# Reading a nanobody interface one mutation at a time

The target is a cytoplasmic protein from Myxococcia, possibly a single domain of it.

Target sequence: MTRKMLFLVFTDEACRQNHALLYATDLRSKGHDVKVILEGAATGSFRLLDDKESMFSRLFARAKDMGIIAGACKRASGGCATGREDRNVADIVEREGVQMLSDLEGHAGIEAFVRDGYEVVVF

Starting nanobody, numbered sequentially like the target: QVQLQESGGGLVQPGGSLRLSCAASGDTLSIFEIGWYRQSPGKQRELVATIFTFLPPDHVYSVKGRFTISRENAKNAWYLQMNSLKPEDTGVYYCHALLWSESHSWGQGTQVTVSS

Co-folded model of the target and the binder:
Amino acid sequence: MTRKMLFLVFTDEACRQNHALLYATDLRSKGHDVKVILEGAATGSFRLLDDKESMFSRLFARAKDMGIIAGACKRASGGCATGREDRNVADIVEREGVQMLSDLEGHAGIEAFVRDGYEVVVF
Amino acid sequence: QVQLQESGGGLVQPGGSLRLSCAASGDTLSIFEIGWYRQSPGKQRELVATIFTFLPPDHVYSVKGRFTISRENAKNAWYLQMNSLKPEDTGVYYCHALLWSESHSWGQGTQVTVSS
Repeated sequence: MTRKMLFLVFTDEACRQNHALLYATDLRSKGHDVKVILEGAATGSFRLLDDKESMFSRLFARAKDMGIIAGACKRASGGCATGREDRNVADIVEREGVQMLSDLEGHAGIEAFVRDGYEVVVF
Repeated sequence: QVQLQESGGGLVQPGGSLRLSCAASGDTLSIFEIGWYRQSPGKQRELVATIFTFLPPDHVYSVKGRFTISRENAKNAWYLQMNSLKPEDTGVYYCHALLWSESHSWGQGTQVTVSS
């Protein structure tokens, strides 16, 4: 029996983020419909994509290729200011072709997924 | 600590095929991803194909459609099938392991020469 699953990733801890992507790719490879949204502090991990050899980058690239990455929260991606002025998360999200989700007052809404029968898992 | 040993390289004519093998030993359960890379003379090492150890064997990634990575049922050996070989495929082919610890392991490389 195939499932519909939505992973909301809030954590900025690398191990938990890697596991979210690990589970998502595993489930997708077994025929489940899996979507991942990066929110809150987790959007800062887009900076890791510049290191193509990191585990996050390897998992993220595969997840994107498999159609798992639904998007990133727009407000979180734009509001995570850092001391690194030559880069910000929103520019990386756009560069990578990841959709910025803003349908809930600038945040990523989940209602459409819930209505479509997605089981929500929070990381 | 994972050790990788490539084999199967050699001289082959254009249009031919070759199958490279990568045997892993040591803490092989620590392997997260196996990849094949190649280095042509005067060029940087480049990715050819990868497979995650946690995904089913048919879920692989390959840069070129002529090259296919696969996994032996015993899970300690991987193959790179190379078809329709061209002179530009000449180079040293390396097996690479990315471990769950994020450490990297490389084999010694095996020479592939495509020449008429």

The structures and binding effects described here are plausible, but all were computed and none was measured.

1. The first mutant combined P to T at position 56 with L to I at position 99. P56, in CDR2, packed against the target's S29, while L99, in CDR3, only grazed the target's M55. The mutant was a poorer predicted binder than the parent sequence, which at this point was the starting nanobody, so the parent was kept. The model did not settle on a reliable placement for the mutant, so its new contacts can't be read. One possible reason is that threonine lacks proline's rigidity, which may help hold this stretch of CDR2 against S29. The two mutations were made together, so neither can be blamed alone.

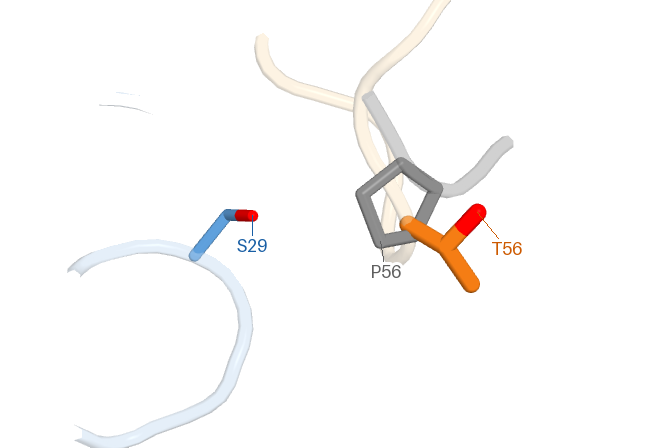
P56T beside the target's S29, with the old side chain in gray, the new one in orange and the target in blue. Only one of the repeated predictions is pictured each time, with dashes for its possible hydrogen bonds; the text follows the consensus of the predictions, so the two can differ.

2. The second mutant carried two CDR2 mutations, F to M at position 52 and F to Y at position 54. F52 packed on R58, L59 and R62 of a target helix, and F54 packed on the target's L22 and L59. This mutant ranked far better than the parent sequence and replaced it. M52 still lay against R58 and R62, though its contact with L59 was gone. Y54 kept its hold on L22, now packed on D26 as well, and formed a hydrogen bond to T25. The likely gain is that tyrosine keeps phenylalanine's aromatic ring and adds a polar hydroxyl, which suits a spot where greasy and polar target residues meet. How much M52 contributed is unknown.

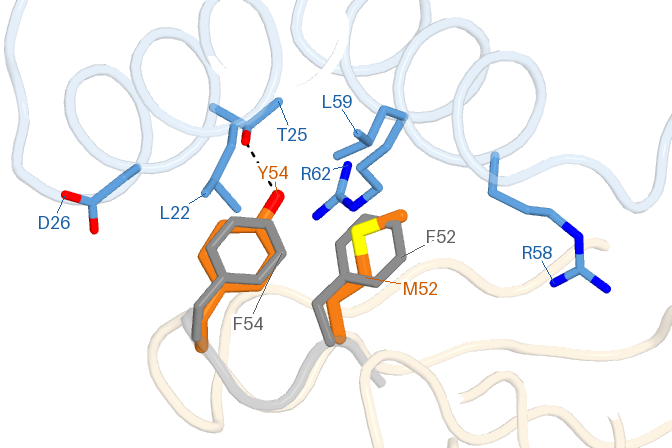
F52M and F54Y near the target's L22, T25, D26, R58, L59 and R62.

3. Next came L to S at position 29, in CDR1, and L to W at position 99, in CDR3. L29 had no steady contact with the target, and L99 just brushed M55. The pair was predicted to improve binding, by a plain margin rather than a huge one, and the mutant became the new parent sequence. Neither new residue explains this directly: S29 of the binder still touched nothing, and W99 still only skimmed M55. The change showed up elsewhere. The binder's framework residue R45 gained a salt bridge with the target's E53, while the H59 side chain lost its hydrogen bond to the backbone of the target's S29. Attraction between opposite charges may account for part of the gain, but the contacts don't show which mutation brought it about.

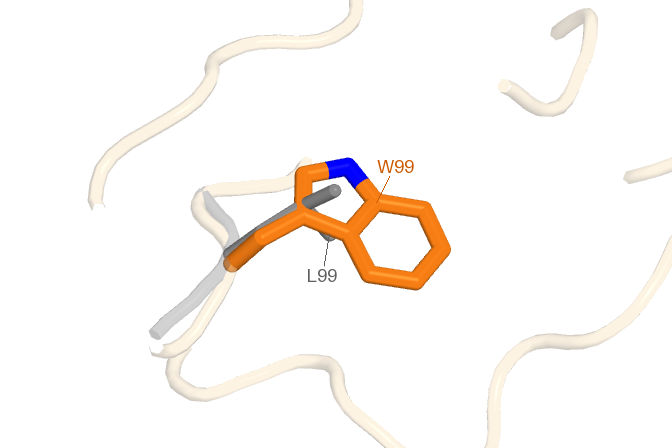
L99W in CDR3, where no target residue is close enough to be drawn.

4. This mutant paired Y to S at position 54 with H to W at position 104. Y54 packed on L22 and D26 and hydrogen-bonded to T25. H104, in CDR3, packed on the target's E53 and used its side chain to hydrogen-bond to E53's backbone. Predicted affinity was far lower, and the parent sequence stayed in place. No dependable pose emerged for either new side chain. Serine keeps a hydroxyl but is much smaller and has no ring, so it probably can't fill tyrosine's place against L22. The part played by W104 can't be separated out.

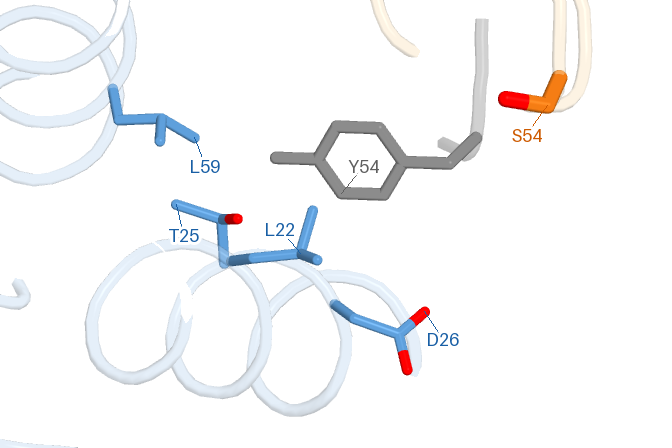
Y54S, laid onto the parent's pose, near the target's L22, T25, D26 and L59.

5. Here the mutations were P to L at position 56 and L to V at position 98. P56 packed on S29, and L98, in CDR3, packed on M55 and R58. The combination was computed to be strongly unfavorable, and the parent was retained. L56 moved its contact to the target's K30, and V98 held on to R58 but no longer packed on M55. Binder residue L55 picked up contacts with T25 and S29, yet the salt bridge between R45 and E53 disappeared, along with packing by E33 and Y37. Valine is shorter than leucine, which may be why it fell short of M55.

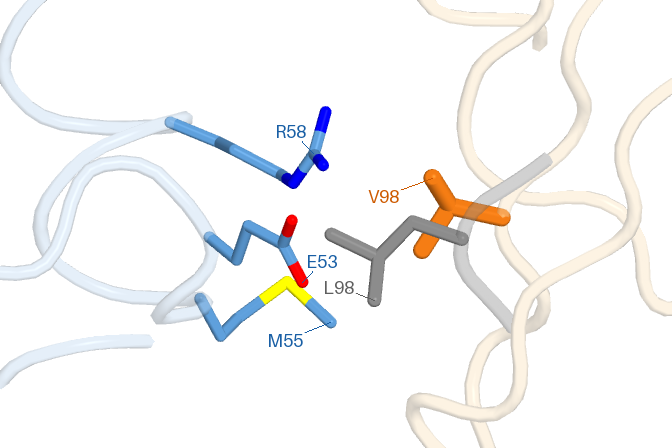
L98V near the target's E53, M55 and R58.

6. The sixth mutant carried Y to L at position 54 and H to Y at position 104. The parent's Y54 contacted L22, D26 and T25, and its H104 packed on E53 and hydrogen-bonded to that residue's backbone. The mutant ranked far worse, leaving the parent unchanged. The model offered no trustworthy placement for either replacement. Leucine is greasy enough for L22 but has no polar group with which to hydrogen-bond to T25, a plausible part of the loss. Y104 may have contributed too.

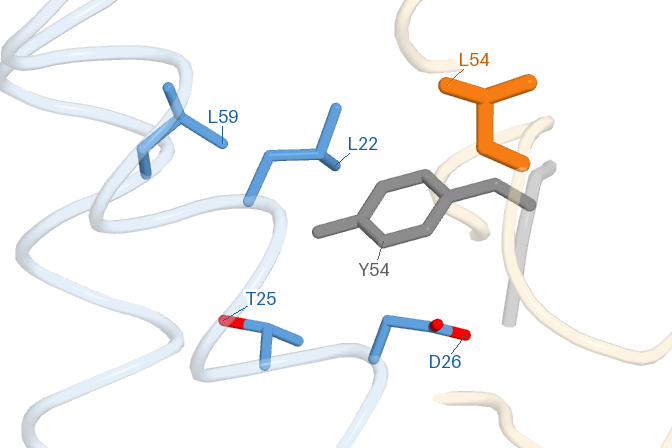
Y54L near the target's L22, T25, D26 and L59.

7. Two neighbors in CDR1 changed together: F to R at position 32 and E to Y at position 33. F32 packed on M55 and L59, while E33 packed on R58 and formed a salt bridge with it. This was a far poorer predicted binder, and it was set aside. No convincing pose was found. Charge offers a simple explanation: the pair removed a negative group that had been matched to R58 and added a positive one close by, where repulsion is likely.

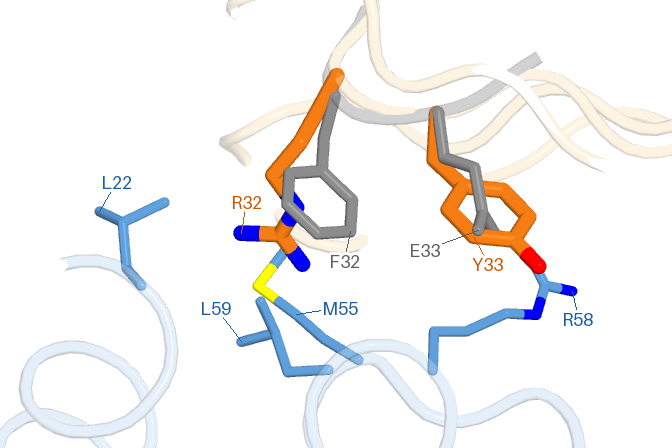
F32R and E33Y, laid onto the parent's pose, near the target's L22, M55, R58 and L59.

8. This mutant joined F to L at position 32 with L to F at position 98. F32 lay against M55 and L59, and L98 against M55 and R58. Together the mutations were predicted to impair binding severely, so the parent was kept. The local contacts look healthy: L32 still packed on M55 and L59, and F98 kept both of its partners and added E53. But E33 no longer packed on R58, Y37 lost E53, and the R45 salt bridge was missing. The larger ring at position 98 may have disturbed its surroundings, although the contacts don't prove it.

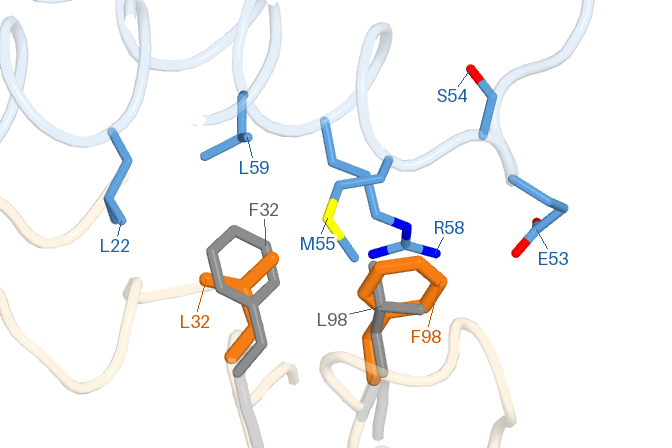
F32L and L98F near the target's L22, E53, S54, M55, R58 and L59.

9. Y to M at position 54 was combined with L to D at position 98. Y54 served L22, D26 and T25, and L98 covered M55 and R58. Predicted affinity dropped by a large margin, and the parent remained. Neither new side chain was placed with confidence. Aspartate's negative charge could in principle appeal to R58, but it is a poor match for the greasy side chain of M55. Methionine, for its part, has neither tyrosine's ring nor its hydroxyl, so the blame can't be divided.

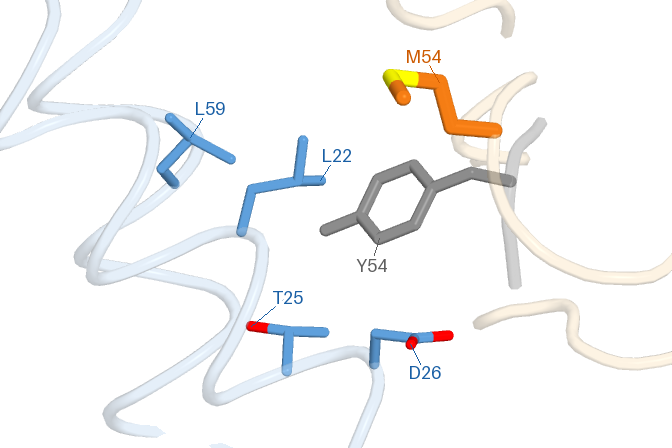
Y54M near the target's L22, T25, D26 and L59.

10. Both mutations fell in CDR3: L to F at position 98 and W to L at position 99. L98 packed on M55 and R58, whereas W99 merely grazed M55. The mutant ranked far worse than the parent sequence, which was carried forward. F98 packed on E53, M55 and R58, and L99 skimmed M55 much as the tryptophan had. The R45 salt bridge and the packing by E33 and Y37 were lost. Phenylalanine's extra bulk may have come at the expense of those neighbors, but reversing W99 could also matter.

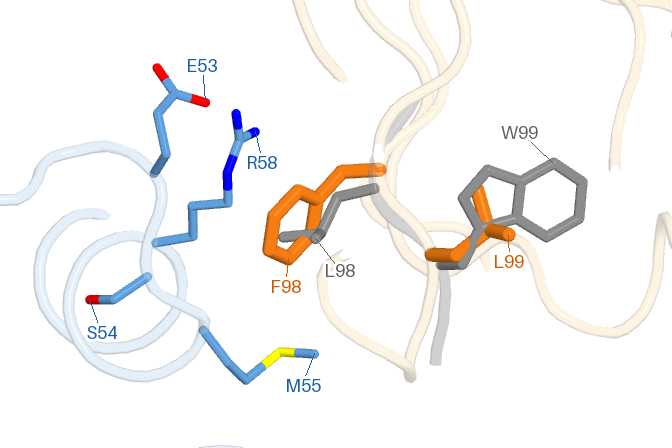
L98F and W99L near the target's E53, S54, M55 and R58.

11. In this mutant, Y to W at position 54 accompanied W to L at position 99. Y54 packed on L22 and D26 and hydrogen-bonded to T25, and W99 had only a glancing contact with M55. The pair was computed to be highly unfavorable, and the parent held its place. On paper W54 did everything the tyrosine had done, hydrogen bond included, and reached L59 too. Yet the salt bridge from R45 to E53 vanished. Tryptophan's greater size may have forced an adjustment elsewhere, though the contacts leave much of the drop unexplained.

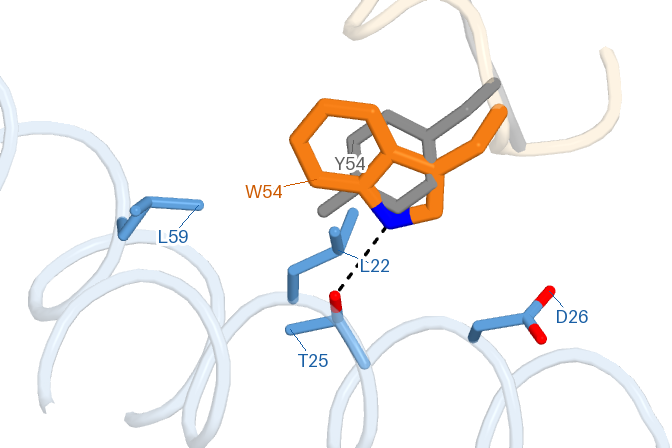
Y54W near the target's L22, T25, D26 and L59.

12. L to T at position 55, in CDR2, was tested with L to M at position 98. L55 lightly touched T25, D26, S29 and R62, and L98 packed on M55 and R58. The result was a much poorer predicted binder, and the parent stayed. T55 packed on D26 and hydrogen-bonded to R62, while M98 touched E53 and M55 but gave up R58. Nearby, Y54 lost its hydrogen bond to T25 and its packing on D26. The polar contact gained at position 55 seems not to have made up for these losses.

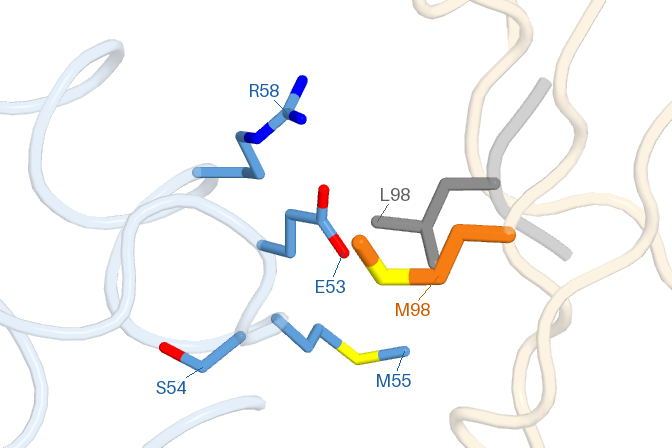
L98M near the target's E53, S54, M55 and R58.

13. Two CDR3 positions changed here, L to W at position 98 and E to F at position 102. L98 packed on M55 and R58, and E102 also packed on M55. Binding was predicted to be far weaker, and the parent was not replaced. The model gave no clear position for either aromatic residue. Two large rings in place of smaller side chains may simply have been too much bulk around M55, but the pairing hides which one mattered more.

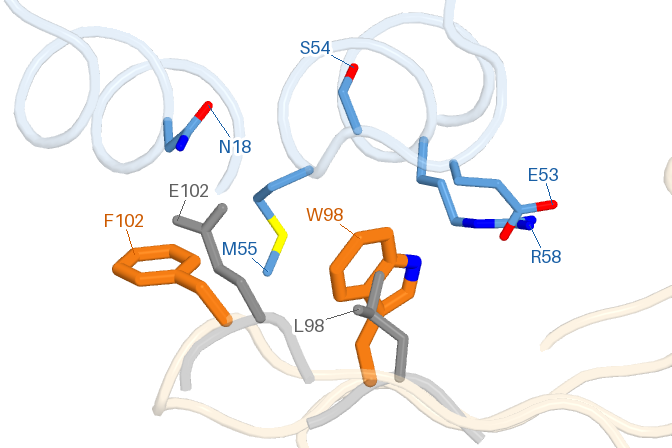
L98W and E102F near the target's N18, E53, S54, M55 and R58.

14. E to D at position 33 was joined by L to A at position 98. E33 packed on R58 and formed a salt bridge with it, and L98 packed on M55 and R58. The mutant ranked far worse, and the parent continued. D33 kept both the packing and the salt bridge, as its unchanged charge would suggest. A98, by contrast, made only faint contact with R58 and none with M55. Lost greasy surface at position 98 is therefore the likelier cause, though aspartate's shorter side chain can't be excluded. The salt bridge between R45 and E53 was lost as well.

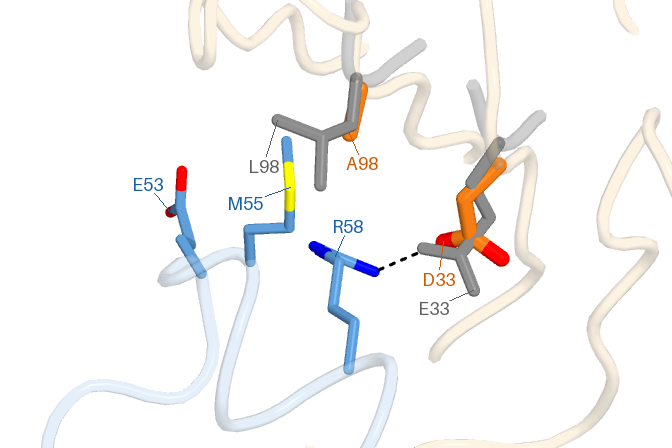
E33D and L98A near the target's E53, M55 and R58.

15. This CDR2 pair was M to Q at position 52 and L to R at position 55. M52 packed on R58, L59 and R62, while L55 brushed T25, D26, S29 and R62. The mutations were predicted to impair binding badly, and the parent was kept. No firm pose was obtained. Arginine at position 55 brings a positive charge close to R62, so repulsion is a reasonable suspect. Glutamine, more polar than methionine, may also have suited L59 less well.

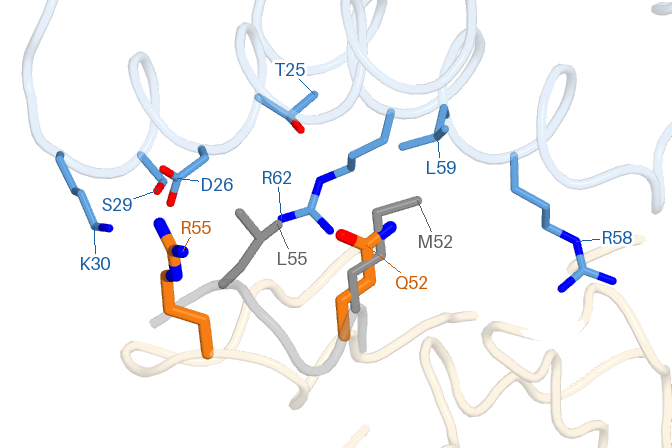
M52Q and L55R, laid onto the parent's pose, near the target's T25, D26, S29, K30, R58, L59 and R62.

16. Y to N at position 54 came with E to D at position 102. Y54 contacted L22, D26 and T25, and E102 packed on M55. Predicted affinity was much lower, so the parent went forward. D102 coped well, packing on M55 and using its side chain to hydrogen-bond to M55's backbone. N54 barely reached L22 and D26 and had no hydrogen bond to T25. Asparagine is polar but small and has no ring, which probably explains its weak hold. M52 also stopped packing on R58.

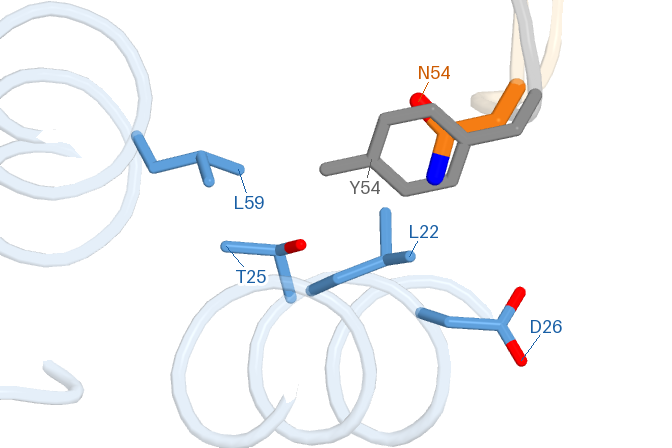
Y54N near the target's L22, T25, D26 and L59.

17. L to H at position 55 was paired with L to F at position 98. L55 had light contacts with T25, D26, S29 and R62, and L98 packed on M55 and R58. This was a far poorer predicted binder, and the parent was retained. Neither new side chain had a placement worth trusting. Both leucines gave way to bulkier ring-bearing residues, one of them more polar, and either change could have upset the fit. The contacts can't say which.

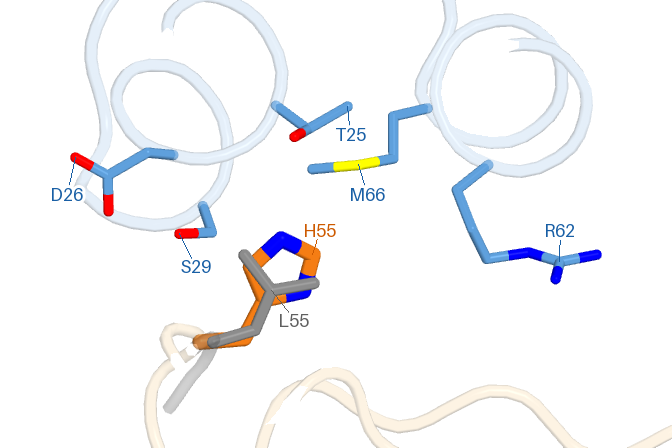
L55H near the target's T25, D26, S29, R62 and M66.

18. F to W at position 32 was made alongside H to K at position 59. F32 packed on M55 and L59. H59, in CDR2, packed on S29, and its backbone hydrogen-bonded to R62. The mutant ranked far worse, and the parent sequence stood. No reliable pose was found. Lysine places a positive charge near R62, which may be repulsive, while tryptophan may be too large for phenylalanine's place. The two effects can't be separated.

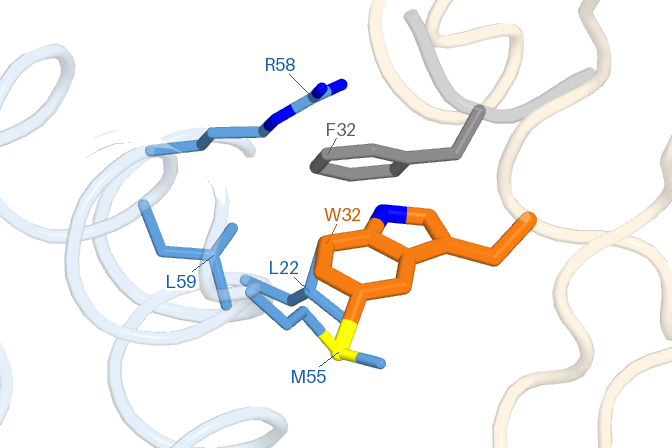
F32W near the target's L22, M55, R58 and L59.

The best design overall was the mutant from trial 3, predicted to bind far better than the starting nanobody. It differs from the start by L29S, F52M, F54Y and L99W.

Best design: QVQLQESGGGLVQPGGSLRLSCAASGDTSSIFEIGWYRQSPGKQRELVATIMTYLPPDHVYSVKGRFTISRENAKNAWYLQMNSLKPEDTGVYYCHALWWSESHSWGQGTQVTVSS

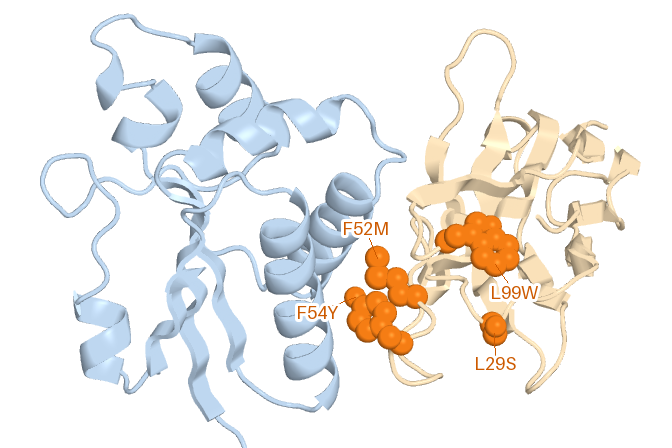
The whole complex, with the target in pale blue, the binder in pale orange and the side chains that differ from the start shown as orange spheres.

What does this target want from a binder? The predictions favor a mostly greasy surface with a few well-placed polar and charged groups. Position 54 is the clearest case: tyrosine, with both a ring and a hydroxyl, was favored over the smaller or ringless S, N, L and M, and over the larger W. At position 98, leucine outranked every substitute tried, whether shorter (V, A), larger (F, W), charged (D) or more flexible (M). It appears to need a greasy side chain of about leucine's size against M55 and R58.

Phenylalanine at position 32 covers M55 and L59, and methionine at position 52 lies along R58, L59 and R62. At position 33, a negative charge answers R58, with glutamate the safer choice. R45 does the reverse, offering a positive charge to E53. Proline at position 56, histidines at positions 59 and 104 and glutamate at position 102 are also best left alone, as is leucine at position 55. Tryptophan at position 99 came with a predicted gain, but its faint contacts don't explain why.

The main things to avoid are added positive charge near R58 and R62, and extra bulk or lost greasy surface around M55. Every mutant changed two positions at once, so these are leanings, not proofs. Testing the mutations singly would be the natural way to firm them up.